The target is the bacterial Holliday junction branch migration complex subunit RuvB.

Target sequence: MELSDEGAHEVARRARGTPRIANRLLRRVRDFAEVRANGVISGSVAAQALDMLNVDAEGFDYMDRKLLLAIIDKFTGGPVGLDNLAAAIGEERETIEDVIEPFLIQQGFIQRTPRGRLATQHAYRHFGLEREE

Starting nanobody, numbered sequentially along the chain: EVQLVESGGGLVQPGRSLTLSCAASGFTVSKIALGWYRQAPGKQRELVALIGRGFTYEADSVKGRFTISRDNAKNSIYLQMNSLRPEDTALYYCAKYVARRNGDYLVVYYYWGQGTQVTVSS

Predicted structure:
């Protein structure tokens, strides 16, 4: 899969100069391109992929929000075990643990504990949840 | 007191559109997380769409068909439902999220509206 100069620019723009965000976005763009594009990731294909994935200013895509919302909504903030979380969002354990979760943990949105995954106060603030007392 | 009042439900044919409204009182809808949920007979209540701080989320089952929006002036949120299908038949609820300390953890609690029925059938 070849990334054009225009495709590289679009990914870099949304990654805000952060190599980890850029690598994450490249992976997502590549997965989109394998379904829709003819082996070349143009600027328009990259922009389409990022728009369809609804990537926000923090570099979060749809799956990041889906995982966080599963913890927050389906499990009322956690703690929740990996098997239950995987079942709730329809993903493999390895995808959550190796692909989605590391970025969210690094950025402080999820915390691993002996009882499972917790959404943090940072996640609550990001989503706009009001705190009572 | 927090109140959420849903409206706009009804009986519609497949392929048609409806707009649901949720009027809030006792709090301001701007910059806080609010969601639309639905519960079909015999099923668990499920998140349909959420509007948060600077983003929206629509569940896989409705992505591309339903859109959540917020009107700060009317202190309301909306759910635009297009291309309705029979499986969208459910009681639709508006919800406000609250985080409270419960022992060692923050736990999410909800304020719910009474719901508005959407029925899609030919």
């Amino acid at each position: 899969m070849e990334l054009s100069d225009e495709g590289a620019h679009e990914v870099a723009r949304r990654a805000r100069g952060t190599p980890r965000i850029a690598n994450r976005l490249l992976r997502r763009v590549r997965d989109f391109a394998e379904v829709r594009a003819n082996g070349v990731i143009s600027g328009s294909v990259a922009a389409q992929a990022l728009d369809m994935l609804n990537v926000d200013a923090e570099g979060f895509d749809y799956m990041d929000r889906k995982l966080l919302l599963a913890i927050i909504d389906k499990f009322t903030g956690g703690p929740v075990g990996l098997d239950n979380l995987a079942a709730a969002i329809g993903e493999e354990r390895e995808t959550i643990e190796d692909v989605i979760e590391p970025f969210l943990i690094q950025q402080g949105f999820i915390q691993r504990t002996p009882r499972g995954r917790l959404a943090t106060q940072h996640a609550y603030r990001h989503f706009g949840l009001e705190r009572e007392e | 007191e927090v109140q959420l009042v849903e409206s706009g439900g009804g009986l519609v044919q497949p392929g048609r559109s409806l707009t649901l409204s949720c009027a809030a009182s006792g709090f301001t809808v701007s910059k806080i997380a609010l969601g639309w949920y639905r519960q079909a007979p015999g099923k668990q209540r499920e998140l349909v769409a959420l509007i948060g701080r600077g983003f929206t989320y629509e569940a896989d089952s409705v992505k591309g068909r339903f859109t959540i929006s917020r009107d700060n002036a009317k202190n309301s949120i909306y759910l635009q439902m297009n291309s309705l299908r029979p499986e969208d038949t459910a009681l639709y609820y508006c919800a406000k999220y609250v985080a409270r300390r419960n022992g060692d953890y923050l736990v999410v609690y909800y304020y719910w509206g009474q719901g508005t029925q959407v029925t899609v059938s030919s």

All structures and binding changes described here are computational predictions, not laboratory measurements.

## Round 1: R100Y

The mutation R100Y, in the binder's CDR3 loop, makes predicted binding far weaker than that of the starting design, which serves as the baseline. R100 forms a salt bridge with target E132, whereas the tyrosine variant cannot be placed on the target with confidence. Tyrosine has no positive charge to offer a carboxylate, so the loss of the ion pair is a likely cause. Arginine stays.

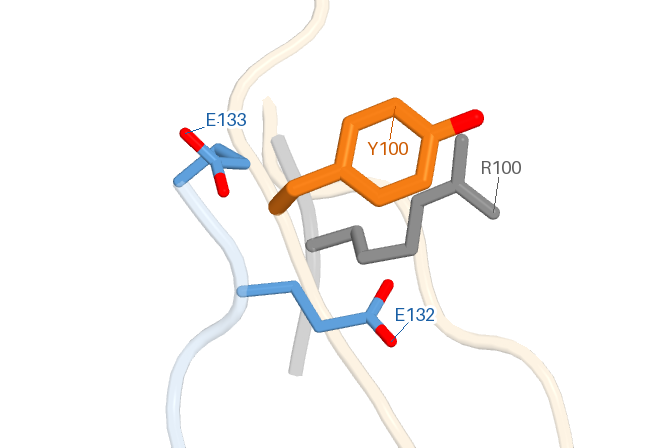
R100Y near target E132 and E133, with the variant laid onto the baseline pose, the old side chain in gray, the new one in orange and target residues in blue. The close-ups each come from a single predicted structure, whose polar contacts are dashed; a bond that most other predictions lack is treated as absent in the text.

## Round 2: Y97D

Y97D, also in CDR3, comes out far behind in the prediction. The baseline tyrosine rests against target L129, and with aspartate no reliable binding arrangement emerges. A short, charged side chain is a poor partner for leucine: it offers little nonpolar surface and is costly to remove from water. That mismatch may account for the result, and the mutation is dropped.

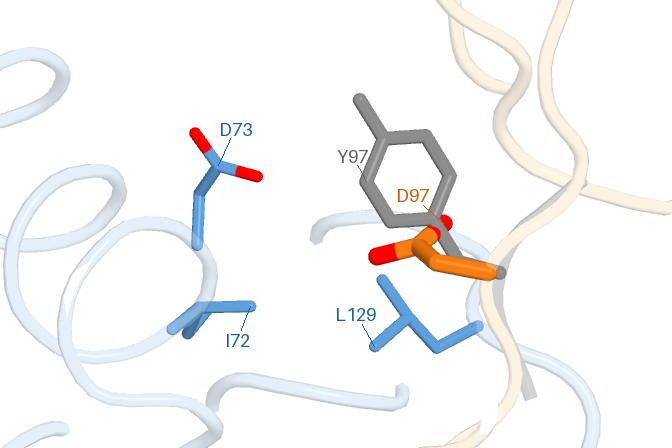
Y97D superimposed on the baseline pose, with target I72, D73 and L129.

## Round 3: F55E

With F55E in CDR2, computed binding goes down sharply. The binder's F55 lies against target R65 and F127, both suitable neighbors for an aromatic ring. Glutamate could in principle pair with the arginine, but the modelled complex is too uncertain to show any such interaction. The opposite charge apparently cannot make up for the missing ring, and the baseline is unchanged.

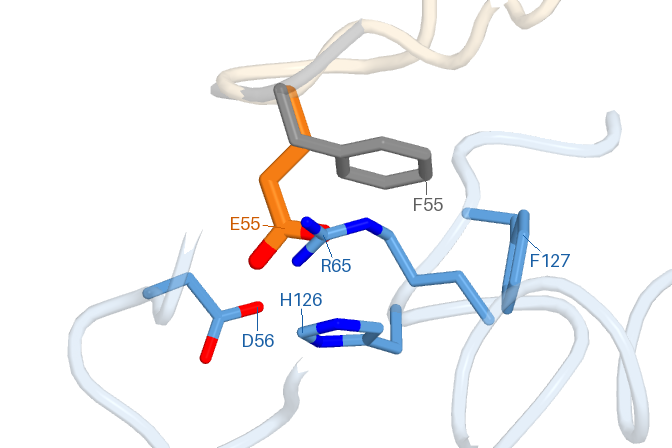
F55E overlaid on the baseline pose, near target D56, R65, H126 and F127.

## Round 4: F55T

F55T, at the same CDR2 position, is heavily disfavored by the calculation. The ring that meets target R65 and F127 is again removed, and again the binder has no dependable placement. Since threonine is neutral, an unwanted charge cannot explain both results. The simpler inference is that this site needs the broad nonpolar surface of phenylalanine, which is retained.

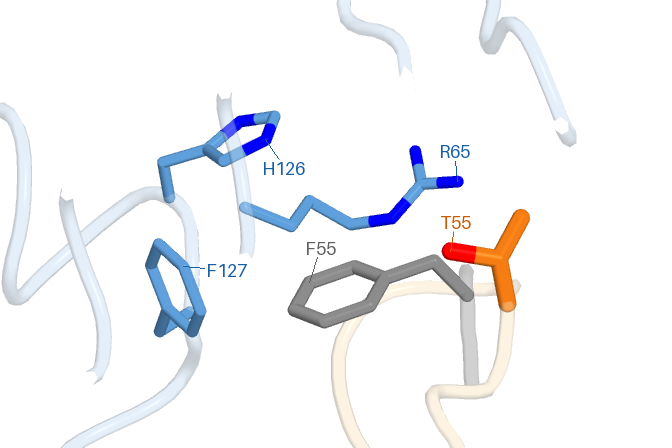
F55T laid onto the baseline pose, beside target R65, H126 and F127.

## Round 5: A33S

Predicted binding is much weaker after the CDR1 mutation A33S. In the baseline, the backbone of A33 hydrogen-bonds to the backbone of target G128; the serine variant gives no trustworthy geometry for comparison. Serine has the same backbone groups, so the bond alone does not explain the loss. Where two main chains approach this closely, there may be little room for even an added hydroxyl. Alanine is kept.

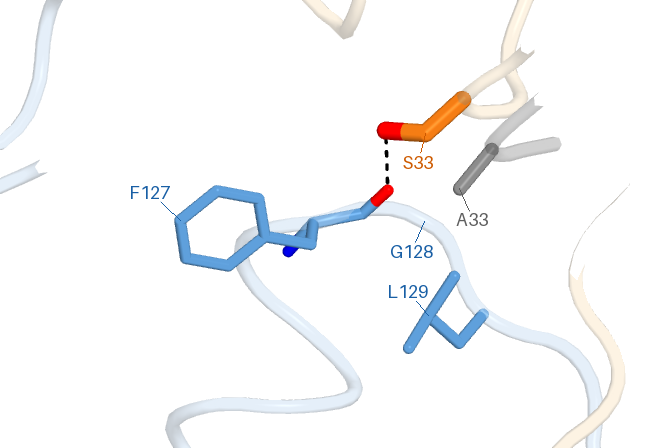
A33S with target F127, G128 and L129.

## Round 6: Y57R

Y57R, in CDR2, falls well behind the baseline in the prediction. The binder's Y57 touches target Y62, K66 and L69 and also hydrogen-bonds to Y62. With arginine, the position of the binder is uncertain. Exchanging the ring for a flexible, charged chain probably spoils the fit against this helix, and it could put a positive charge near target K66. The mutation is not carried forward.

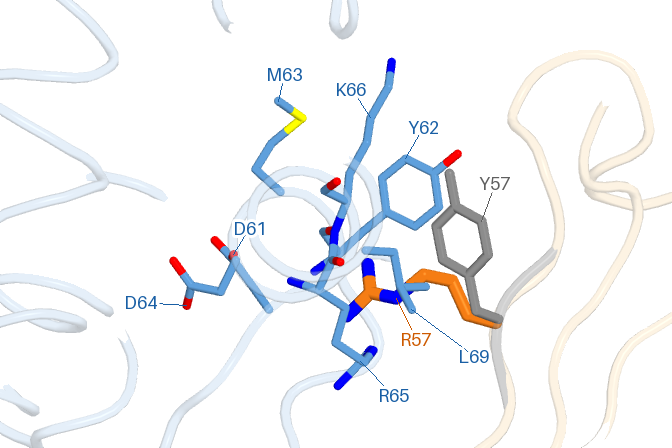
Y57R superimposed on the baseline pose, among target residues including Y62, R65, K66 and L69.

## Round 7: V98T

Computed binding goes down with V98T in CDR3. Valine and threonine both lie against target E132, and the variant even adds a hydrogen bond from the backbone of binder T56 to target R65. The two side chains have nearly the same shape, so greater polarity may be the cost, but the contacts do not explain the decline. The baseline keeps valine.

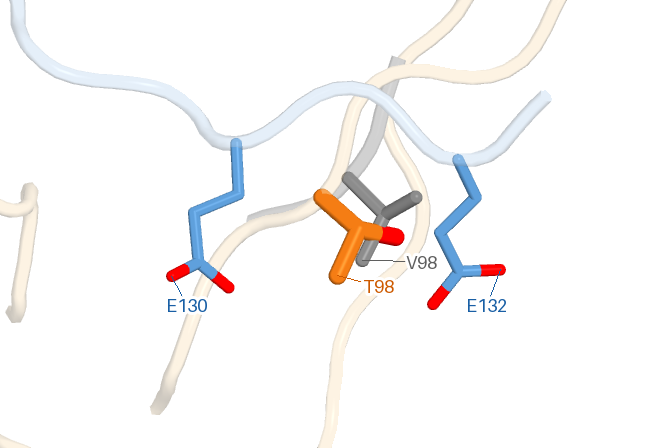
V98T beside target E130 and E132.

## Round 8: V108T

The CDR3 mutation V108T makes predicted binding stronger. V108 sits among target I72, T76, Y124 and L129, with a main-chain hydrogen bond to T76. Threonine preserves that bond and the packing against I72 and T76, and it adds hydrogen bonds to Y124 and the backbone of I72.

The site appears to suit a compact side chain whose hydroxyl can reach polar partners. This seems to outweigh reduced packing against target Y124 and L129 and the loss of hydrogen bonds elsewhere, from the binder's L106 backbone to target Y124 and from binder Y111 to target E132. The V108T variant becomes the baseline.

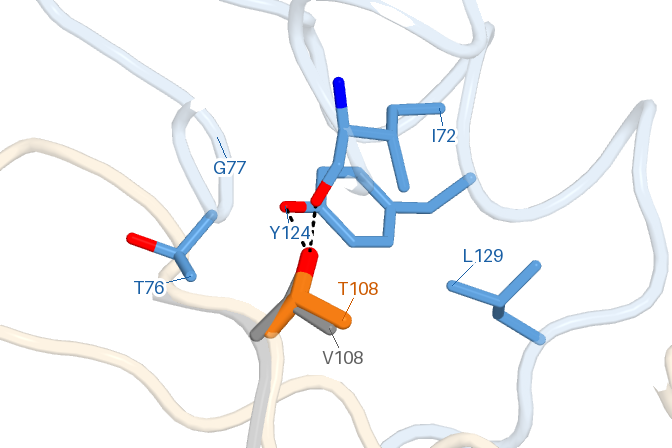
V108T among target I72, T76, G77, Y124 and L129.

## Round 9: Y105M

Y105M, in CDR3, leaves computed binding about level with the new baseline. Methionine lies against target P79 and L118, just as tyrosine does. Both partners are nonpolar, and a flexible thioether chain seems to cover them about as well as an aromatic ring. With no clear advantage to the exchange, Y105 remains.

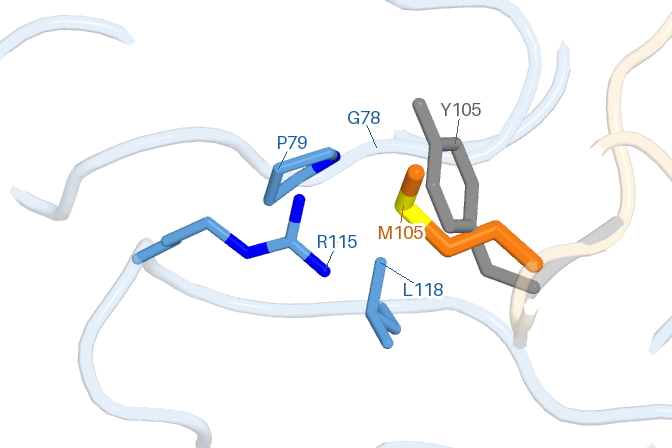
Y105M with target G78, P79, R115 and L118.

## Round 10: G54Y

The calculation neither favors nor disfavors G54Y in CDR2. Glycine only grazes target E58, and the much larger tyrosine makes only marginal contact with target H126. The position appears to lie at the rim of the interface, where extra bulk can be accommodated without contributing much. The baseline is unchanged.

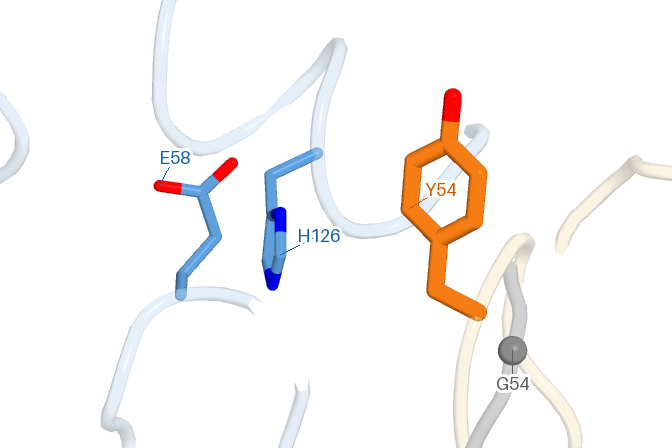
G54Y with target E58 and H126.

## Round 11: A33N

A33N, in CDR1, comes out far behind in the prediction. In the current baseline, A33 has its main-chain hydrogen bond to target G128 and also touches L129. Asparagine gives up both, instead contacting target F127 and hydrogen-bonding to its backbone. Meanwhile binder R53 loses its hydrogen bonds to the backbones of target R125 and F127, along with its contact with G128.

Binder Y111 regains its bond to target E132, evidently without compensating. Taken with A33S, the result suggests that a larger, more polar side chain here disturbs the close fit against the end of the target helix and the loop that follows. Alanine stays.

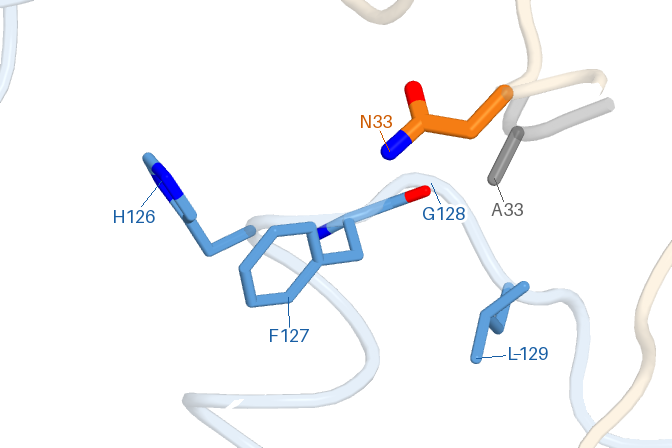
A33N beside target H126, F127, G128 and L129.

## Round 12: Y110H

Predicted binding is essentially unchanged by Y110H in CDR3. Tyrosine hydrogen-bonds to both the side chain and the backbone of target D73, while histidine keeps only the side-chain bond. Either ring can donate a hydrogen bond to a carboxylate, which may be the main requirement here. The baseline retains tyrosine.

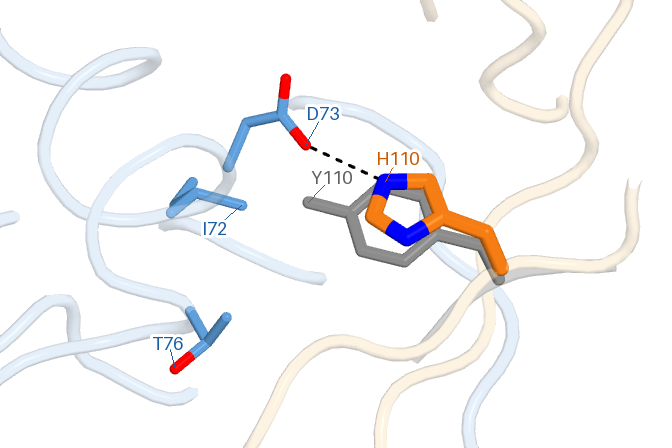
Y110H near target I72, D73 and T76.

## Round 13: Y97L

Y97L, in CDR3, is favored by the calculation. Leucine rests against target L129, as tyrosine does. Elsewhere, binder L106 gains contact with target R131, the binder's T108 backbone hydrogen-bonds to target Y124, and binder Y111 bonds to target E132. Binder R53 loses its packing against target G128.

Read alongside Y97D, this points to a preference for a nonpolar partner opposite L129. The smaller leucine may also let the rest of CDR3 settle more closely against the target. Y97L joins V108T in the baseline.

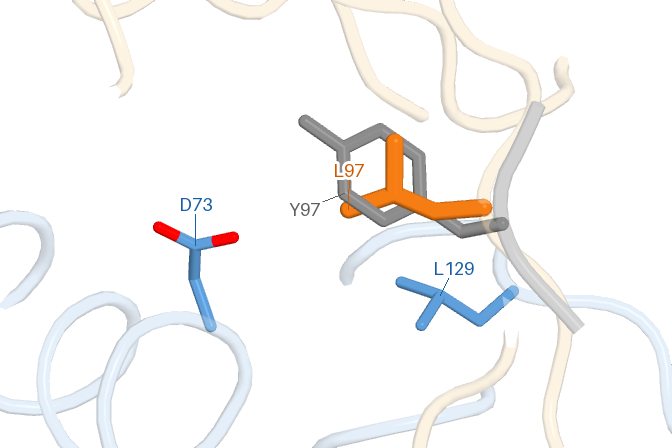
Y97L with target D73 and L129.

## Round 14: K31N

With K31N in CDR1, computed binding holds roughly steady. Both lysine and asparagine scarcely reach target G128, so neither the length nor the charge of this side chain seems to matter much. Binder R53 recovers its contact with G128, to no evident benefit. The mutation is not adopted.

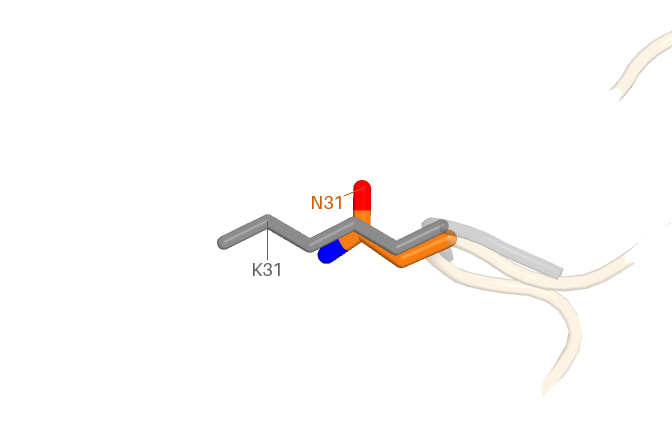
K31N, with no target residue close enough to be drawn.

## Round 15: Y57F

The CDR2 mutation Y57F comes out about even in the prediction. In this baseline, Y57 lies against target Y62, K66 and L69 but no longer has the hydrogen bond to Y62 seen in the starting design. Phenylalanine keeps the packing and also touches target R65. The contrast with Y57R suggests that the ring does the work and the hydroxyl is dispensable. Tyrosine remains in the baseline.

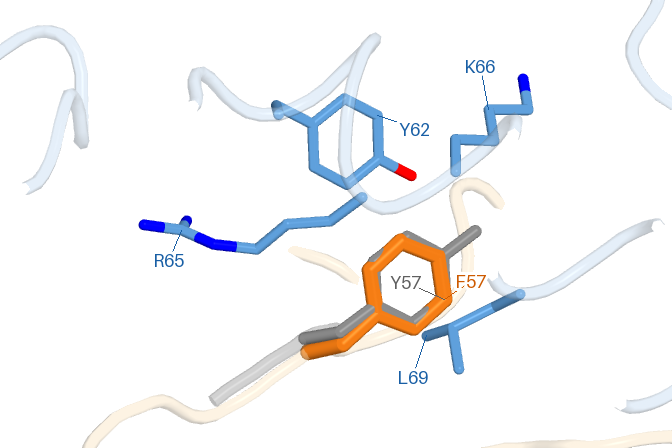
Y57F alongside target Y62, R65, K66 and L69.

## Round 16: A99R

A99R, in CDR3, makes little difference to predicted binding. Both residues contact target Y124 and R131 and form main-chain hydrogen bonds with E130 and E132. The new arginine brings a positive charge close to target R131, while a similar unfavorable approach by binder R101 disappears.

Binder K96 gains a salt bridge with target E130, binder R100 packs against target E132, and binder Y105 hydrogen-bonds to target R115, but binder L106 loses contact with R131. These shifts may roughly cancel around an intact backbone pairing. Alanine is kept.

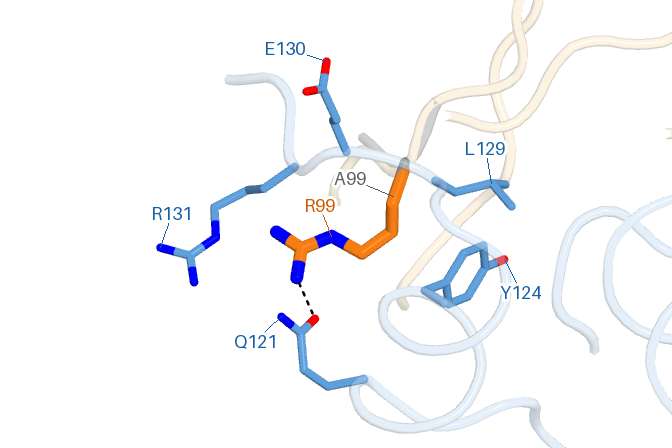
A99R among target Q121, Y124, L129, E130 and R131.

## Round 17: Y110H with L97 present

Made on the baseline that now includes Y97L, the CDR3 mutation Y110H again leaves computed binding about the same. Histidine holds the hydrogen bond to the side chain of target D73 and loses the one to its backbone, while binder T108 picks up contact with target L129. Agreement across both backgrounds supports the view that the backbone bond is not essential. Y110 stays.

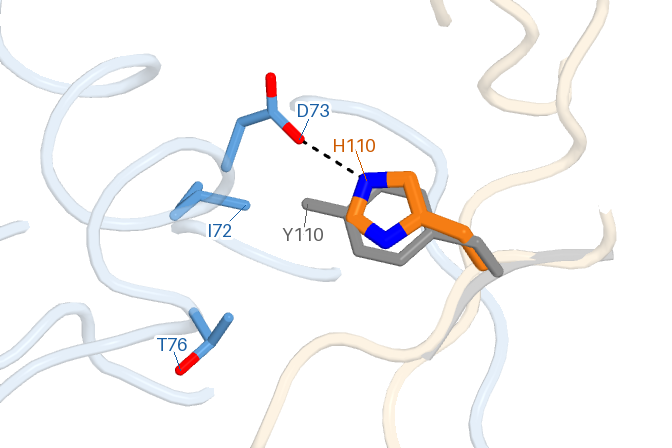
Y110H in the design carrying Y97L, with target I72, D73 and T76.

## Round 18: L106I

The calculation shows no clear preference for or against L106I in CDR3. Leucine touches target Q121, Y124 and R131, whereas isoleucine, which branches closer to the backbone, reaches only Q121 and Y124. The binder's T108 backbone loses its bond to target Y124, and binder R53 regains contact with target G128. Either isomer seems to cover this helix adequately, and leucine is retained.

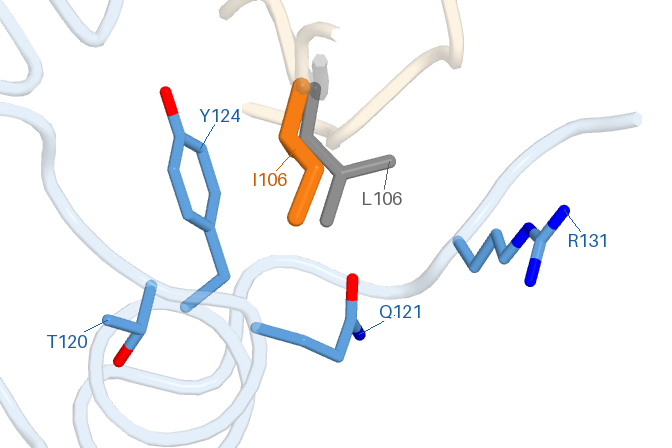
L106I near target T120, Q121, Y124 and R131.

## What the predictions favor

The best design overall carries Y97L and V108T. Its predicted binding is far stronger than that of the starting nanobody, and its interface is modelled with confidence.

Final sequence: EVQLVESGGGLVQPGRSLTLSCAASGFTVSKIALGWYRQAPGKQRELVALIGRGFTYEADSVKGRFTISRDNAKNSIYLQMNSLRPEDTALYYCAKLVARRNGDYLVTYYYWGQGTQVTVSS

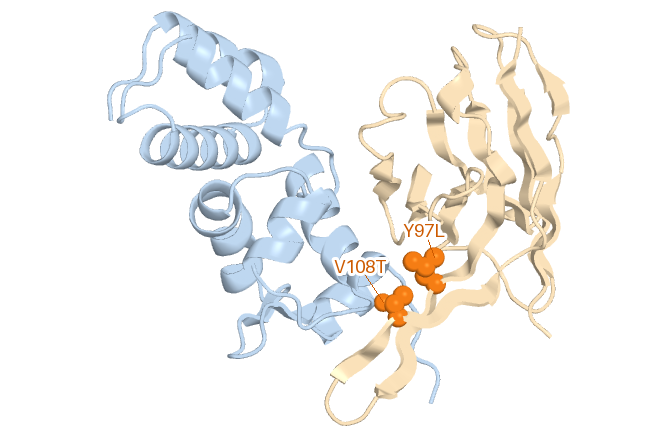
The whole final complex, with the target in pale blue, the binder in pale orange and the changed side chains, L97 and T108, as orange spheres.

Against this surface of RuvB, the predictions favor close backbone pairing supported by well-matched side chains. Binder R53, A33 and A99 hydrogen-bond to the target's main chain between F127 and E132. Position 33 does best as alanine, while position 99 also accepts arginine, so a backbone contact alone does not reveal how much room a side chain has.

In CDR2, the calculation prefers aromatic rings: phenylalanine at 55 against target R65 and F127, and tyrosine or phenylalanine at 57 against target Y62, K66 and L69. In CDR3, it prefers leucine at 97 opposite target L129, valine at 98, a positively charged arginine at 100 for target E132, and threonine at 108, whose hydroxyl can reach target Y124 and the I72 backbone. Tyrosine or histidine at 110 supplies a hydrogen bond to target D73. The binder's framework also takes part, with Y37 meeting target D73 and D60 meeting target Y62 and K66, although neither position is varied here.

Binder positions 105 and 106 tolerate the nonpolar alternatives tried, and the peripheral positions 31 and 54 show little response. The changes to avoid, according to the predictions, are larger polar residues at 33, charged or small polar replacements for the CDR2 rings, aspartate at 97 and loss of the arginine at 100. Added polarity is best placed where it has partners: the same valine-to-threonine exchange is disfavored at 98, where the hydroxyl makes no hydrogen bond to the target, and favored at 108, where it does.